Engineer: Which surface does this antibody Fv cover on its target, a type II toxin-antitoxin system HicB family antitoxin from a Dehalococcoidia bacterium?

Target: MKGDNHAAVVEFKFRVVVEPDDDNFFAYCPDLLGLSTCGHTRNEALENMKDAATAYLRSLIKHRDPIPVGVITDIKLPKGLGTKSRSQSGRGSREEELVVATALS

Starting Fv: VH: EVKLLESGGGLVKPGGSLKLSCTASGIDFEEYLMSWVRQIPEKRLEWVASIDSDGDTLYPDSVAGRFTISRDNVRNILYLQMSSLRSEDTALYYCARGAILSYWGQGTLVTVSS VL: DIVMTQAAFSNPVTLGTSASISCRSTKSLPPFLPNYNLYWYLQKPGQSPQLLIYQLSHRASGVPNRFSSSGSGTDFTLRISRVEAEDVGVYYCAQSLGLLFTFGGGTKLEIK

This is the structural model for those sequences.
């Protein structure tokens, strides 16, 4: 039962908004309440958001807490099983879509 | 220069309704998250509503279902529609800009009293 | 829910000396948040709040370097070196979980 080495991978897709403020850039996730980050550049703020979101979502999975509404999840199963993913479009000028992935454990 | 000016406060009876406005200038209004924060007479600050650049809204349980935040990105006006007002809603209401609440208006006073 | 607690008054300070203002949370703030998303605001007499420090240690534009902030877990401190008369007011800490701001009760800085 252990180590069949086919751990499922879950991908999370969610919106991120980046605002310039006070000579820095601030990222927040409307659908992941509690996450905001900053950086000296837009890309730095987004990279920090990927790290924070990965840790946050791993914590939800570990503690079996529900995934927030609005987060698109796509579970990647071993060969022979299909997954269906949804994509999102239609965003404000400062809105981006981030994808993070983690193994189910 | 960023300027935020609130208006629409006044005296209202419990159970009543009131609509607050915040006129914004000197910013790219439609690109920013906007919030309402109130200051209760004991000088406590309490966040009461936010609306992001995409129009998505968020409220604490204390006002959910009673308050509605909205925005007019053409006229650069932020609104707070308040209904079913209670005495504990008495406060000075500020609008604030951005995810870090970087700029605040001067506030408009709402008094809920019978 | 997280509650941010502050004493209502600081110890009165002499102009030119240092002051410290404490802020405590009821739960340990998540360490995966950049700098705990902790903020400080100053409300001078008769004015609206103004942003002083964001994300624990970043001073907002125009804030002098005699203002600093530190802390971890549940305990956070704003330090003001060389207090000036213009520093009088109420200092609020705030914690942000994304769009959810929770403010402390405020600490009034007094000069003797």
């Amino acid at each position: 039962m252990k180590g069949d080495n086919h751990a499922a991978v879950v991908e999370f897709k969610f919106r991120v908004v980046v605002e310039p403020d006070d000579d820095n850039f601030f990222a927040y996730c409307p659908d992941l309440l509690g996450l905001s980050t900053c950086g000296h550049t837009r890309n730095e703020a987004l990279e920090n958001m990927k790290d924070a979101a990965t840790a946050y979502l791993r914590s939800l999975i570990k503690h079996r807490d529900p995934i927030p509404v609005g987060v698109i999840t796509d579970i990647k199963l071993p060969k022979g099983l299909g997954t269906k993913s949804r994509s999102q479009s239609g965003r404000g000028s400062r809105e981006e879509e981030l994808v993070v992935a983690t193994a189910l454990s | 220069e960023v300027k935020l000016l609130e208006s629409g406060g006044g005296l209202v009876k419990p159970g009543g309704s009131l609509k607050l406005s915040c006129t914004a200038s000197g910013i790219d209004f439609e690109e920013y998250l906007m919030s309402w924060v109130r200051q209760i007479p004991e000088k406590r600050l309490e966040w009461v509503a936010s609306i992001d650049s995409d129009g998505d809204t968020l409220y604490p349980d204390s006002v959910a279902g009673r308050f509605t935040i909205s925005r007019d990105n053409v006229r650069n006006i932020l609104y707070l529609q308040m209904s079913s007002l209670r005495s504990e809603d008495t406060a000075l209401y500020y609008c604030a800009r951005g995810a870090i609440l970087s700029y605040w208006g001067q506030g408009t006073l709402v008094t809920v009293s019978s | 829910d997280i509650v941010m607690t502050q004493a209502a008054f600081s110890n009165p300070v002499t102009l030119g000396t240092s002051a410290s203002i404490s802020c405590r949370s009821t739960k340990s703030l998540p360490p995966f948040l950049p700098n705990y998303n902790l903020y400080w605001y100053l409300q001078k007499p008769g004015q609206s709040p103004q942003l002083l420090i964001y994300q624990l240690s970043h001073r907002a534009s125009g804030v002098p370097n005699r203002f600093s902030s530190s802390g971890s877990g549940t305990d956070f401190t704003l330090r003001i070196s060389r207090v000036e008369a213009e520093d009088v007011g109420v200092y609020y800490c705030a914690q942000s979980l994304g769009l959810l701001f929770t403010f402390g009760g405020g600490t009034k800085l007094e000069i003797k």

Analyst: It covers mostly strands and loops, plus part of a helix. The heavy chain (HC) meets the target's charged Arg15, Glu19, Asp21 and Arg94, the light chain (LC) follows target Gly34 to Cys38, and both touch target Phe26 and Tyr28. Binder residues carry HC or LC, and numbering is sequential along each chain. All structures and outcomes here are predicted, not measured.

Engineer: What comes of HC L33F + HC L58R + LC P34Y?

Analyst: A predicted gain, making this the incumbent, the design to build on. HC Phe33 keeps the backbone hydrogen bond to target Glu19 but loses Tyr28. HC Arg58 leaves target Leu33 and sits near like-charged Arg15, while LC Tyr34 gives up target Thr37. Those changes hardly explain a gain, though new contacts elsewhere, including HC Ala99 against target Phe26, may contribute.

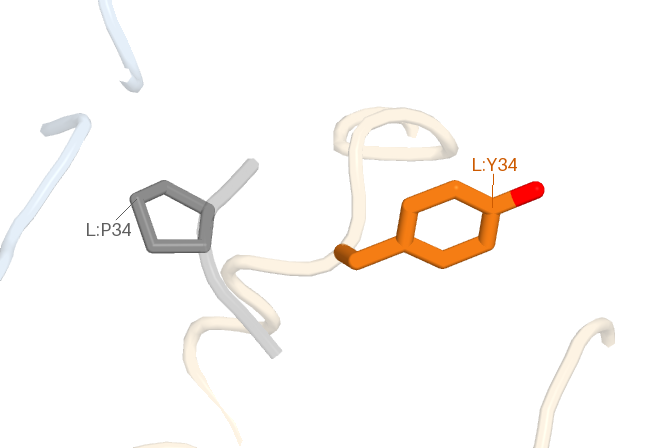
LC P34Y, with the old binder overlaid on the new pose, shows the old side chain in gray and the new in orange, with no target residue (blue in other close-ups) near enough to draw. The close-ups each come from a single predicted structure, whose polar contacts are dashed; some don't hold up in repeat predictions, and the text doesn't count them.

Engineer: And HC S53R + HC D54G + LC N35R?

Analyst: The step is predicted to be tolerated, and the incumbent stays. In CDR-H2, HC Arg53 reaches target Val17 and the backbone of Gly92 and Arg94, while HC Gly54 removes a charge beside target Glu95. LC Arg35 finds no lasting partner. HC Glu31 loses its salt bridge to target Arg94, perhaps offsetting any benefit.

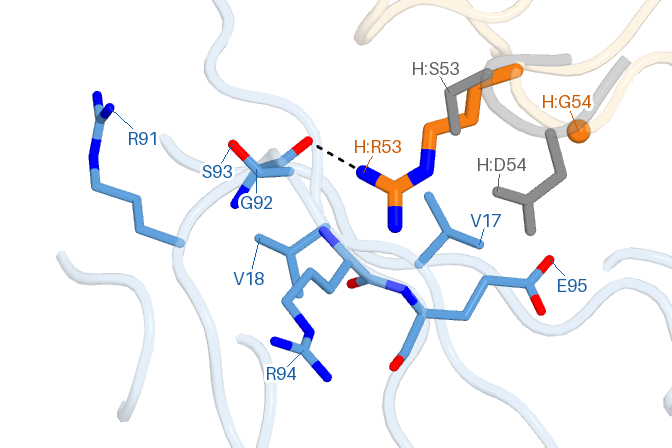
HC S53R + HC D54G with target Val17, Gly92, Arg94 and Glu95.

Engineer: How about HC Y32Q + HC R97G + HC A99S?

Analyst: That is predicted to destabilize the complex greatly, leaving no reliable pose. In the incumbent, HC Tyr32 lies against target Glu19 and bonds to Pro20's backbone, HC Arg97 pairs with target Asp21, and HC Ala99 nestles against target Phe26 and Tyr28. Losing the ring, the charge or the small nonpolar group could each matter.

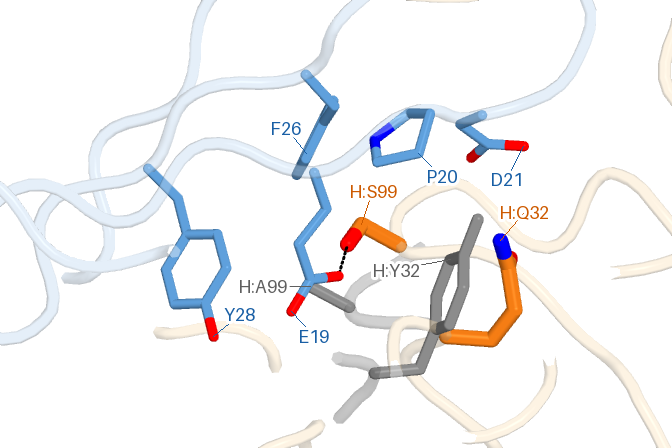
HC A99S + HC Y32Q with target Glu19, Pro20, Asp21, Phe26 and Tyr28.

Engineer: What does HC I100L + LC G98R do?

Analyst: It is about level by the score and is not kept. HC Leu100 retains target Phe26 and adds Asp21. LC Arg98 rests on target Leu33 and preserves the backbone hydrogen bond to it, which needs no particular side chain. HC Glu31 again loses its salt bridge.

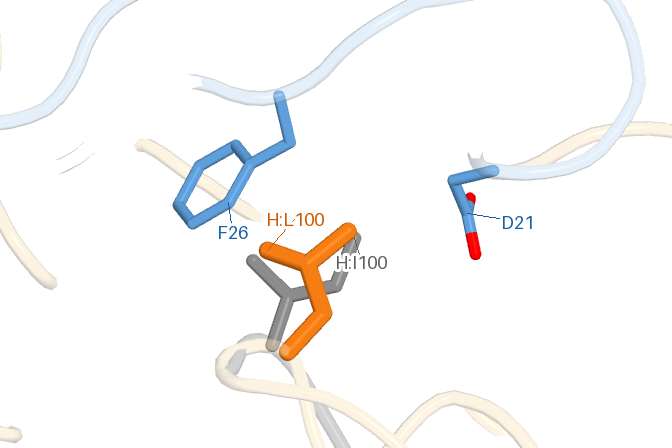
HC I100L with target Asp21 and Phe26.

Engineer: And HC R97K + HC G98D, both in CDR-H3?

Analyst: A large predicted loss, with no dependable structure. Lysine keeps the charge but may miss arginine's geometry against target Asp21. HC Gly98 only grazes target Glu19, so aspartate there could bring crowding and repulsion.

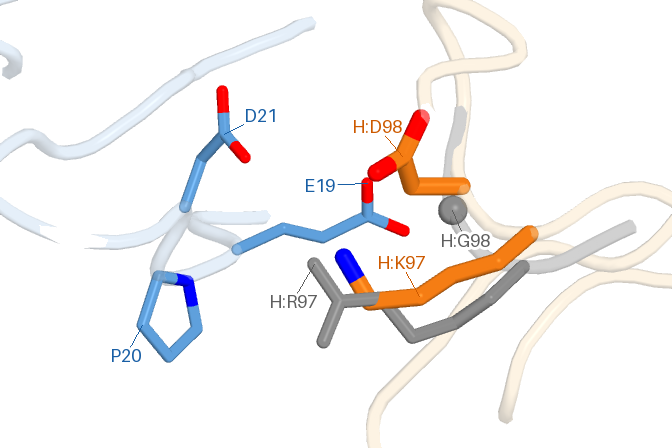
HC R97K + HC G98D with target Glu19, Pro20 and Asp21.

Engineer: Where does HC E31V + HC F33Y + HC D54R land?

Analyst: It is inferior by the score. HC Val31 still touches target Arg94 but cannot form the salt bridge, and HC Arg54 brings positive charge beside target Arg15. These electrostatic costs plausibly outweigh HC Tyr33's new packing against target Tyr28.

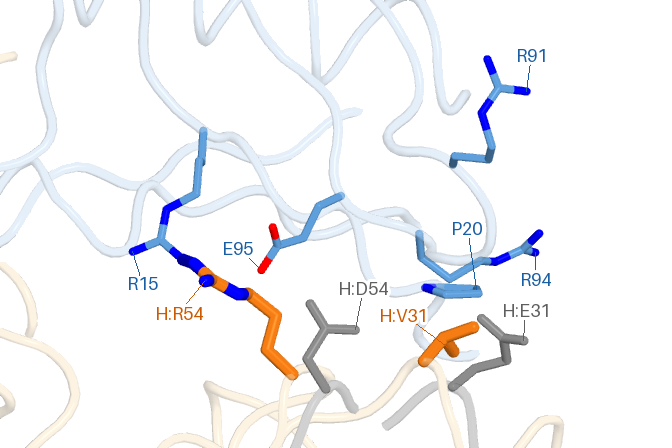
HC D54R + HC E31V with target Arg15, Arg94 and Glu95.

Engineer: What about LC N35S + LC G98D?

Analyst: No clear predicted change, so the incumbent stands. LC Ser35 drops only glancing contact with target Ser36 and Thr37. LC Asp98 holds target Leu33 much as arginine does, suggesting charge matters little there. The HC Glu31 salt bridge also disappears.

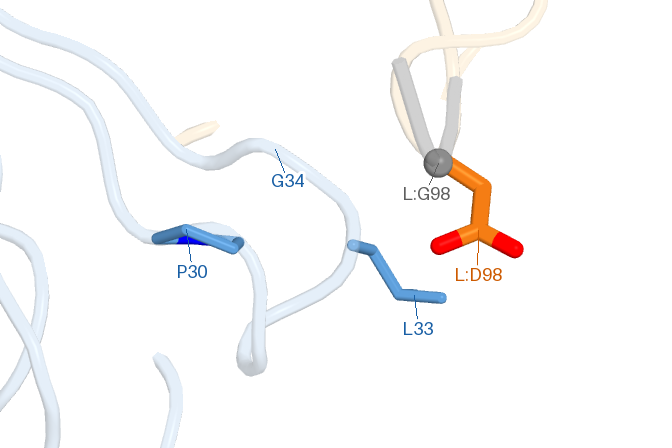
LC G98D with target Pro30, Leu33 and Gly34.

Engineer: How does HC E31D + LC H58M fare?

Analyst: It is predicted to stabilize the complex and becomes the incumbent. The shorter HC Asp31 keeps the salt bridge to target Arg94 while shedding the packing. In CDR-L2, LC Met58 touches target Cys38 as histidine does. A flexible, nonpolar side chain may suit cysteine better, but the contacts reveal no clear cause.

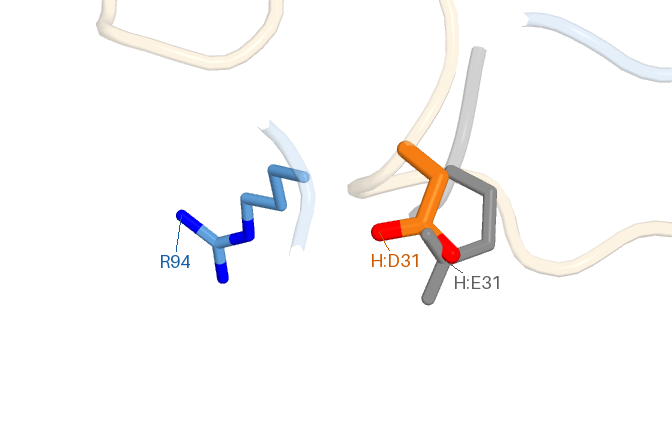
HC E31D with target Arg94.

Engineer: And HC S102D + LC N37A + LC L97S?

Analyst: The combination is predicted to be severely damaging, and its pose is uncertain. HC Ser102 hydrogen-bonds to target Asp21, which aspartate would probably repel. Alanine cannot reproduce LC Asn37's side-chain bonding around target Gly34 and Ser36, and serine lacks LC Leu97's nonpolar bulk against target Leu33.

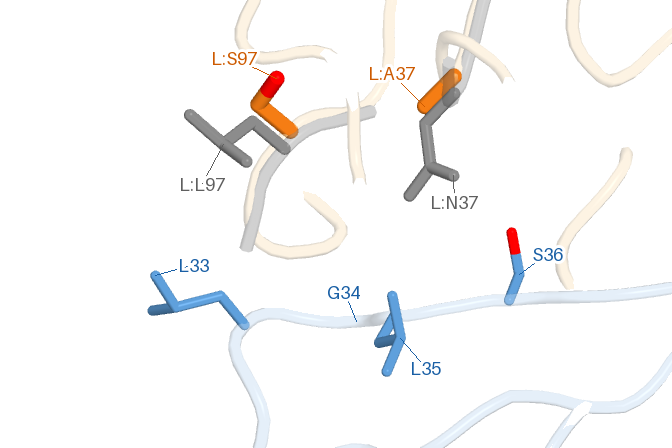
LC N37A + LC L97S with target Leu33, Gly34, Leu35 and Ser36.

Engineer: What follows from HC D56S + HC I100K?

Analyst: It is superior by the score, and both mutations carry forward. HC Lys100 preserves isoleucine's packing against target Asp21 and Phe26 and adds a salt bridge to Asp21, which HC Arg97 relinquishes. A hydrocarbon stem with a positive tip seems suited to this aromatic, acidic spot. HC Ser56 gives up a salt bridge to target Arg15, while HC Asp52 gains a hydrogen bond to target Tyr28. Neither mutation earns the credit alone.

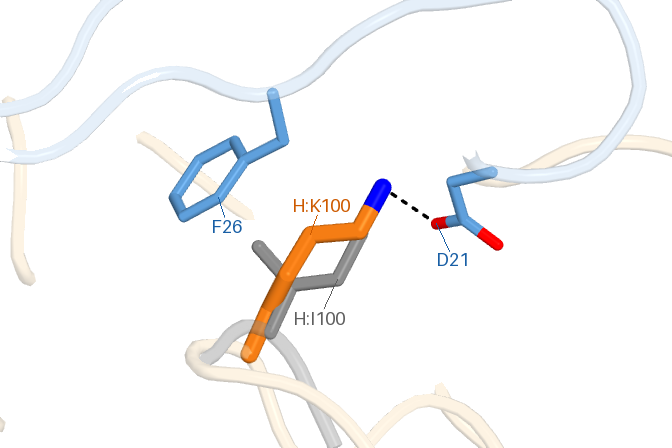
HC I100K with target Asp21 and Phe26.

Engineer: How about HC S53T + LC F32H?

Analyst: This step is predicted to be neutral and is not adopted. HC Thr53 keeps the hydrogen bond to target Arg15 and adds one to Glu95. LC His32 stays on target Tyr56 in the helix but loses Ser59. The effects may cancel.

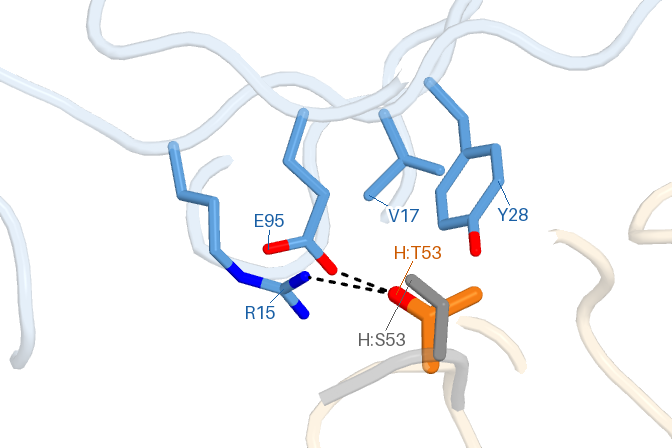
HC S53T with target Arg15, Val17, Tyr28 and Glu95.

Engineer: And HC G98R + LC F32G?

Analyst: It is far inferior by the score, with no trustworthy placement. Arginine may not fit where HC Gly98 skirts target Glu19, despite the complementary charge. Glycine also removes the LC Phe32 ring that covers target Tyr56 and Ser59.

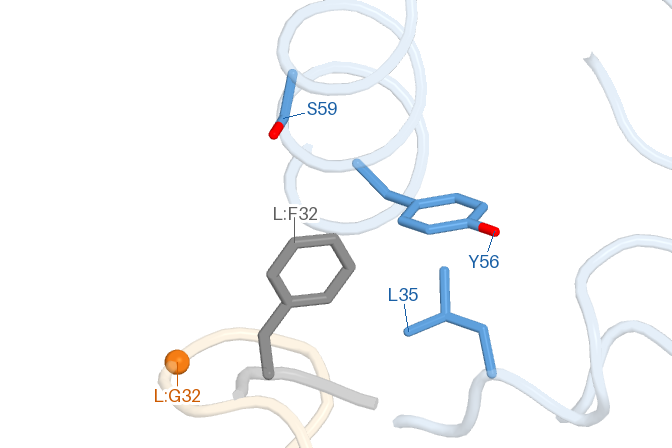
LC F32G, overlaid on the earlier design's pose, with target Leu35, Tyr56 and Ser59.

Engineer: What happens with HC D54Q + LC L99S?

Analyst: A large predicted loss. HC Asp54 by now forms a salt bridge with target Arg15, whereas glutamine only leans on target Glu95. In CDR-L3, LC Leu99 spans target Tyr28, Pro30 and Gly34, and serine holds none of them. Lost charge pairing, lost hydrophobic packing or both could be responsible.

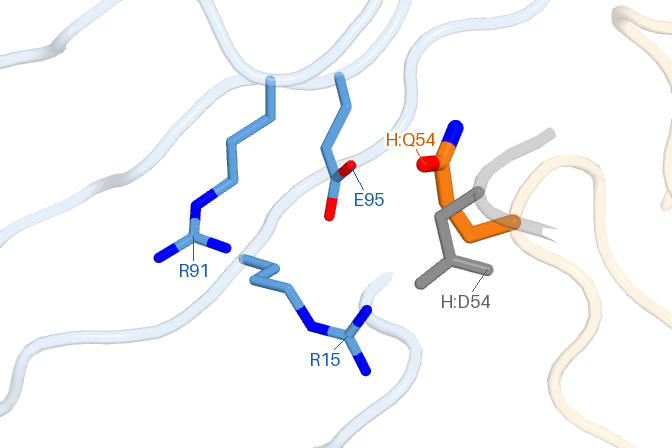
HC D54Q with target Arg15, Arg91 and Glu95.

Engineer: What about HC D52N + HC R58F?

Analyst: The pair is predicted to destabilize the complex strongly. HC Asn52 still hydrogen-bonds to target Tyr28 but loses the packing there and the salt bridge to Arg15, which HC Ser53 also releases. HC Phe58 forfeits only a faint touch on target Pro30, so the missing negative charge is the likelier cause.

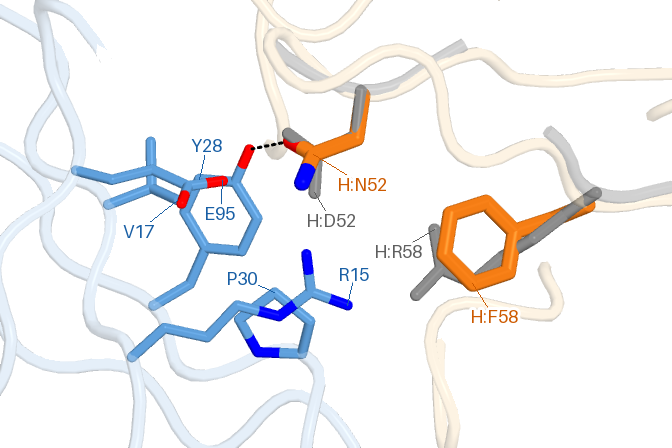
HC D52N + HC R58F with target Arg15, Tyr28 and Pro30.

Engineer: And HC F33P + LC N37Y + LC Y54I?

Analyst: They are predicted to be highly damaging together. HC Pro33, lacking an amide hydrogen, loses the backbone bond to target Glu19, along with phenylalanine's contact with Tyr28. The bulkier LC Tyr37 bonds to the target backbone at Leu32 instead of Gly34, while framework LC Ile54 retains target Phe26 and Cys38. Salt bridges to target Arg15 and Arg94 also break, suggesting a wider disturbance.

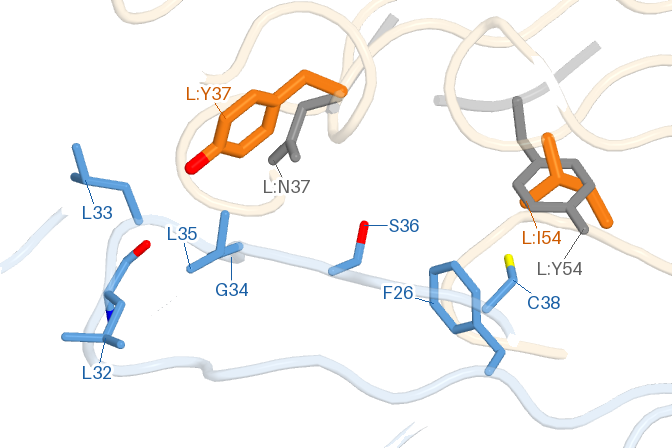
LC N37Y + LC Y54I with target Phe26, Leu32, Gly34, Leu35 and Cys38.

Engineer: Which design is best overall?

Analyst: The one carrying HC E31D + HC L33F + HC D56S + HC L58R + HC I100K + LC P34Y + LC H58M. It is far superior to the start by the score, with a confidently predicted interface.

Its sequence: VH: EVKLLESGGGLVKPGGSLKLSCTASGIDFEDYFMSWVRQIPEKRLEWVASIDSDGSTRYPDSVAGRFTISRDNVRNILYLQMSSLRSEDTALYYCARGAKLSYWGQGTLVTVSS VL: DIVMTQAAFSNPVTLGTSASISCRSTKSLPPFLYNYNLYWYLQKPGQSPQLLIYQLSMRASGVPNRFSSSGSGTDFTLRISRVEAEDVGVYYCAQSLGLLFTFGGGTKLEIK

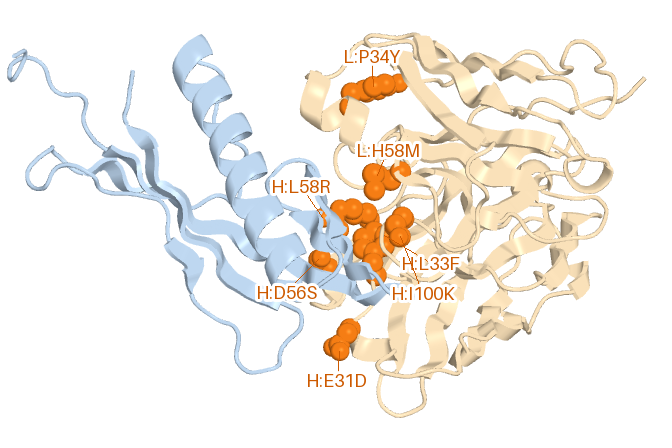
The final complex, with the target pale blue, the binder pale orange and side chains that differ from the start as orange spheres.

Engineer: So what does this target want from a binder?

Analyst: The predictions favor matched charges around an aromatic patch. That means aspartates at HC 28 and 31 for target Arg94, aspartates at HC 52 and 54 for target Arg15, and HC Lys100 and HC Ser102 for target Asp21. Nonpolar HC Phe33, HC Ala99 and LC Leu99 cover target Tyr28, LC Phe32 meets the helix, and LC Met58 meets target Cys38. Hydrogen bonds tie the backbone of HC 33 and 99 to target Glu19, and LC Asn37 to target Gly34.

They disfavor proline at HC 33, charged replacements for HC Gly98, removing HC Asp52's charge, adding acid beside target Asp21, and shrinking the LC hydrophobic contacts. Replacing HC Arg97 or LC Asn37 also accompanies large predicted losses, whereas HC 53, LC 35 and LC 98 appear permissive. Because every step combines mutations, each single-position preference remains an inference.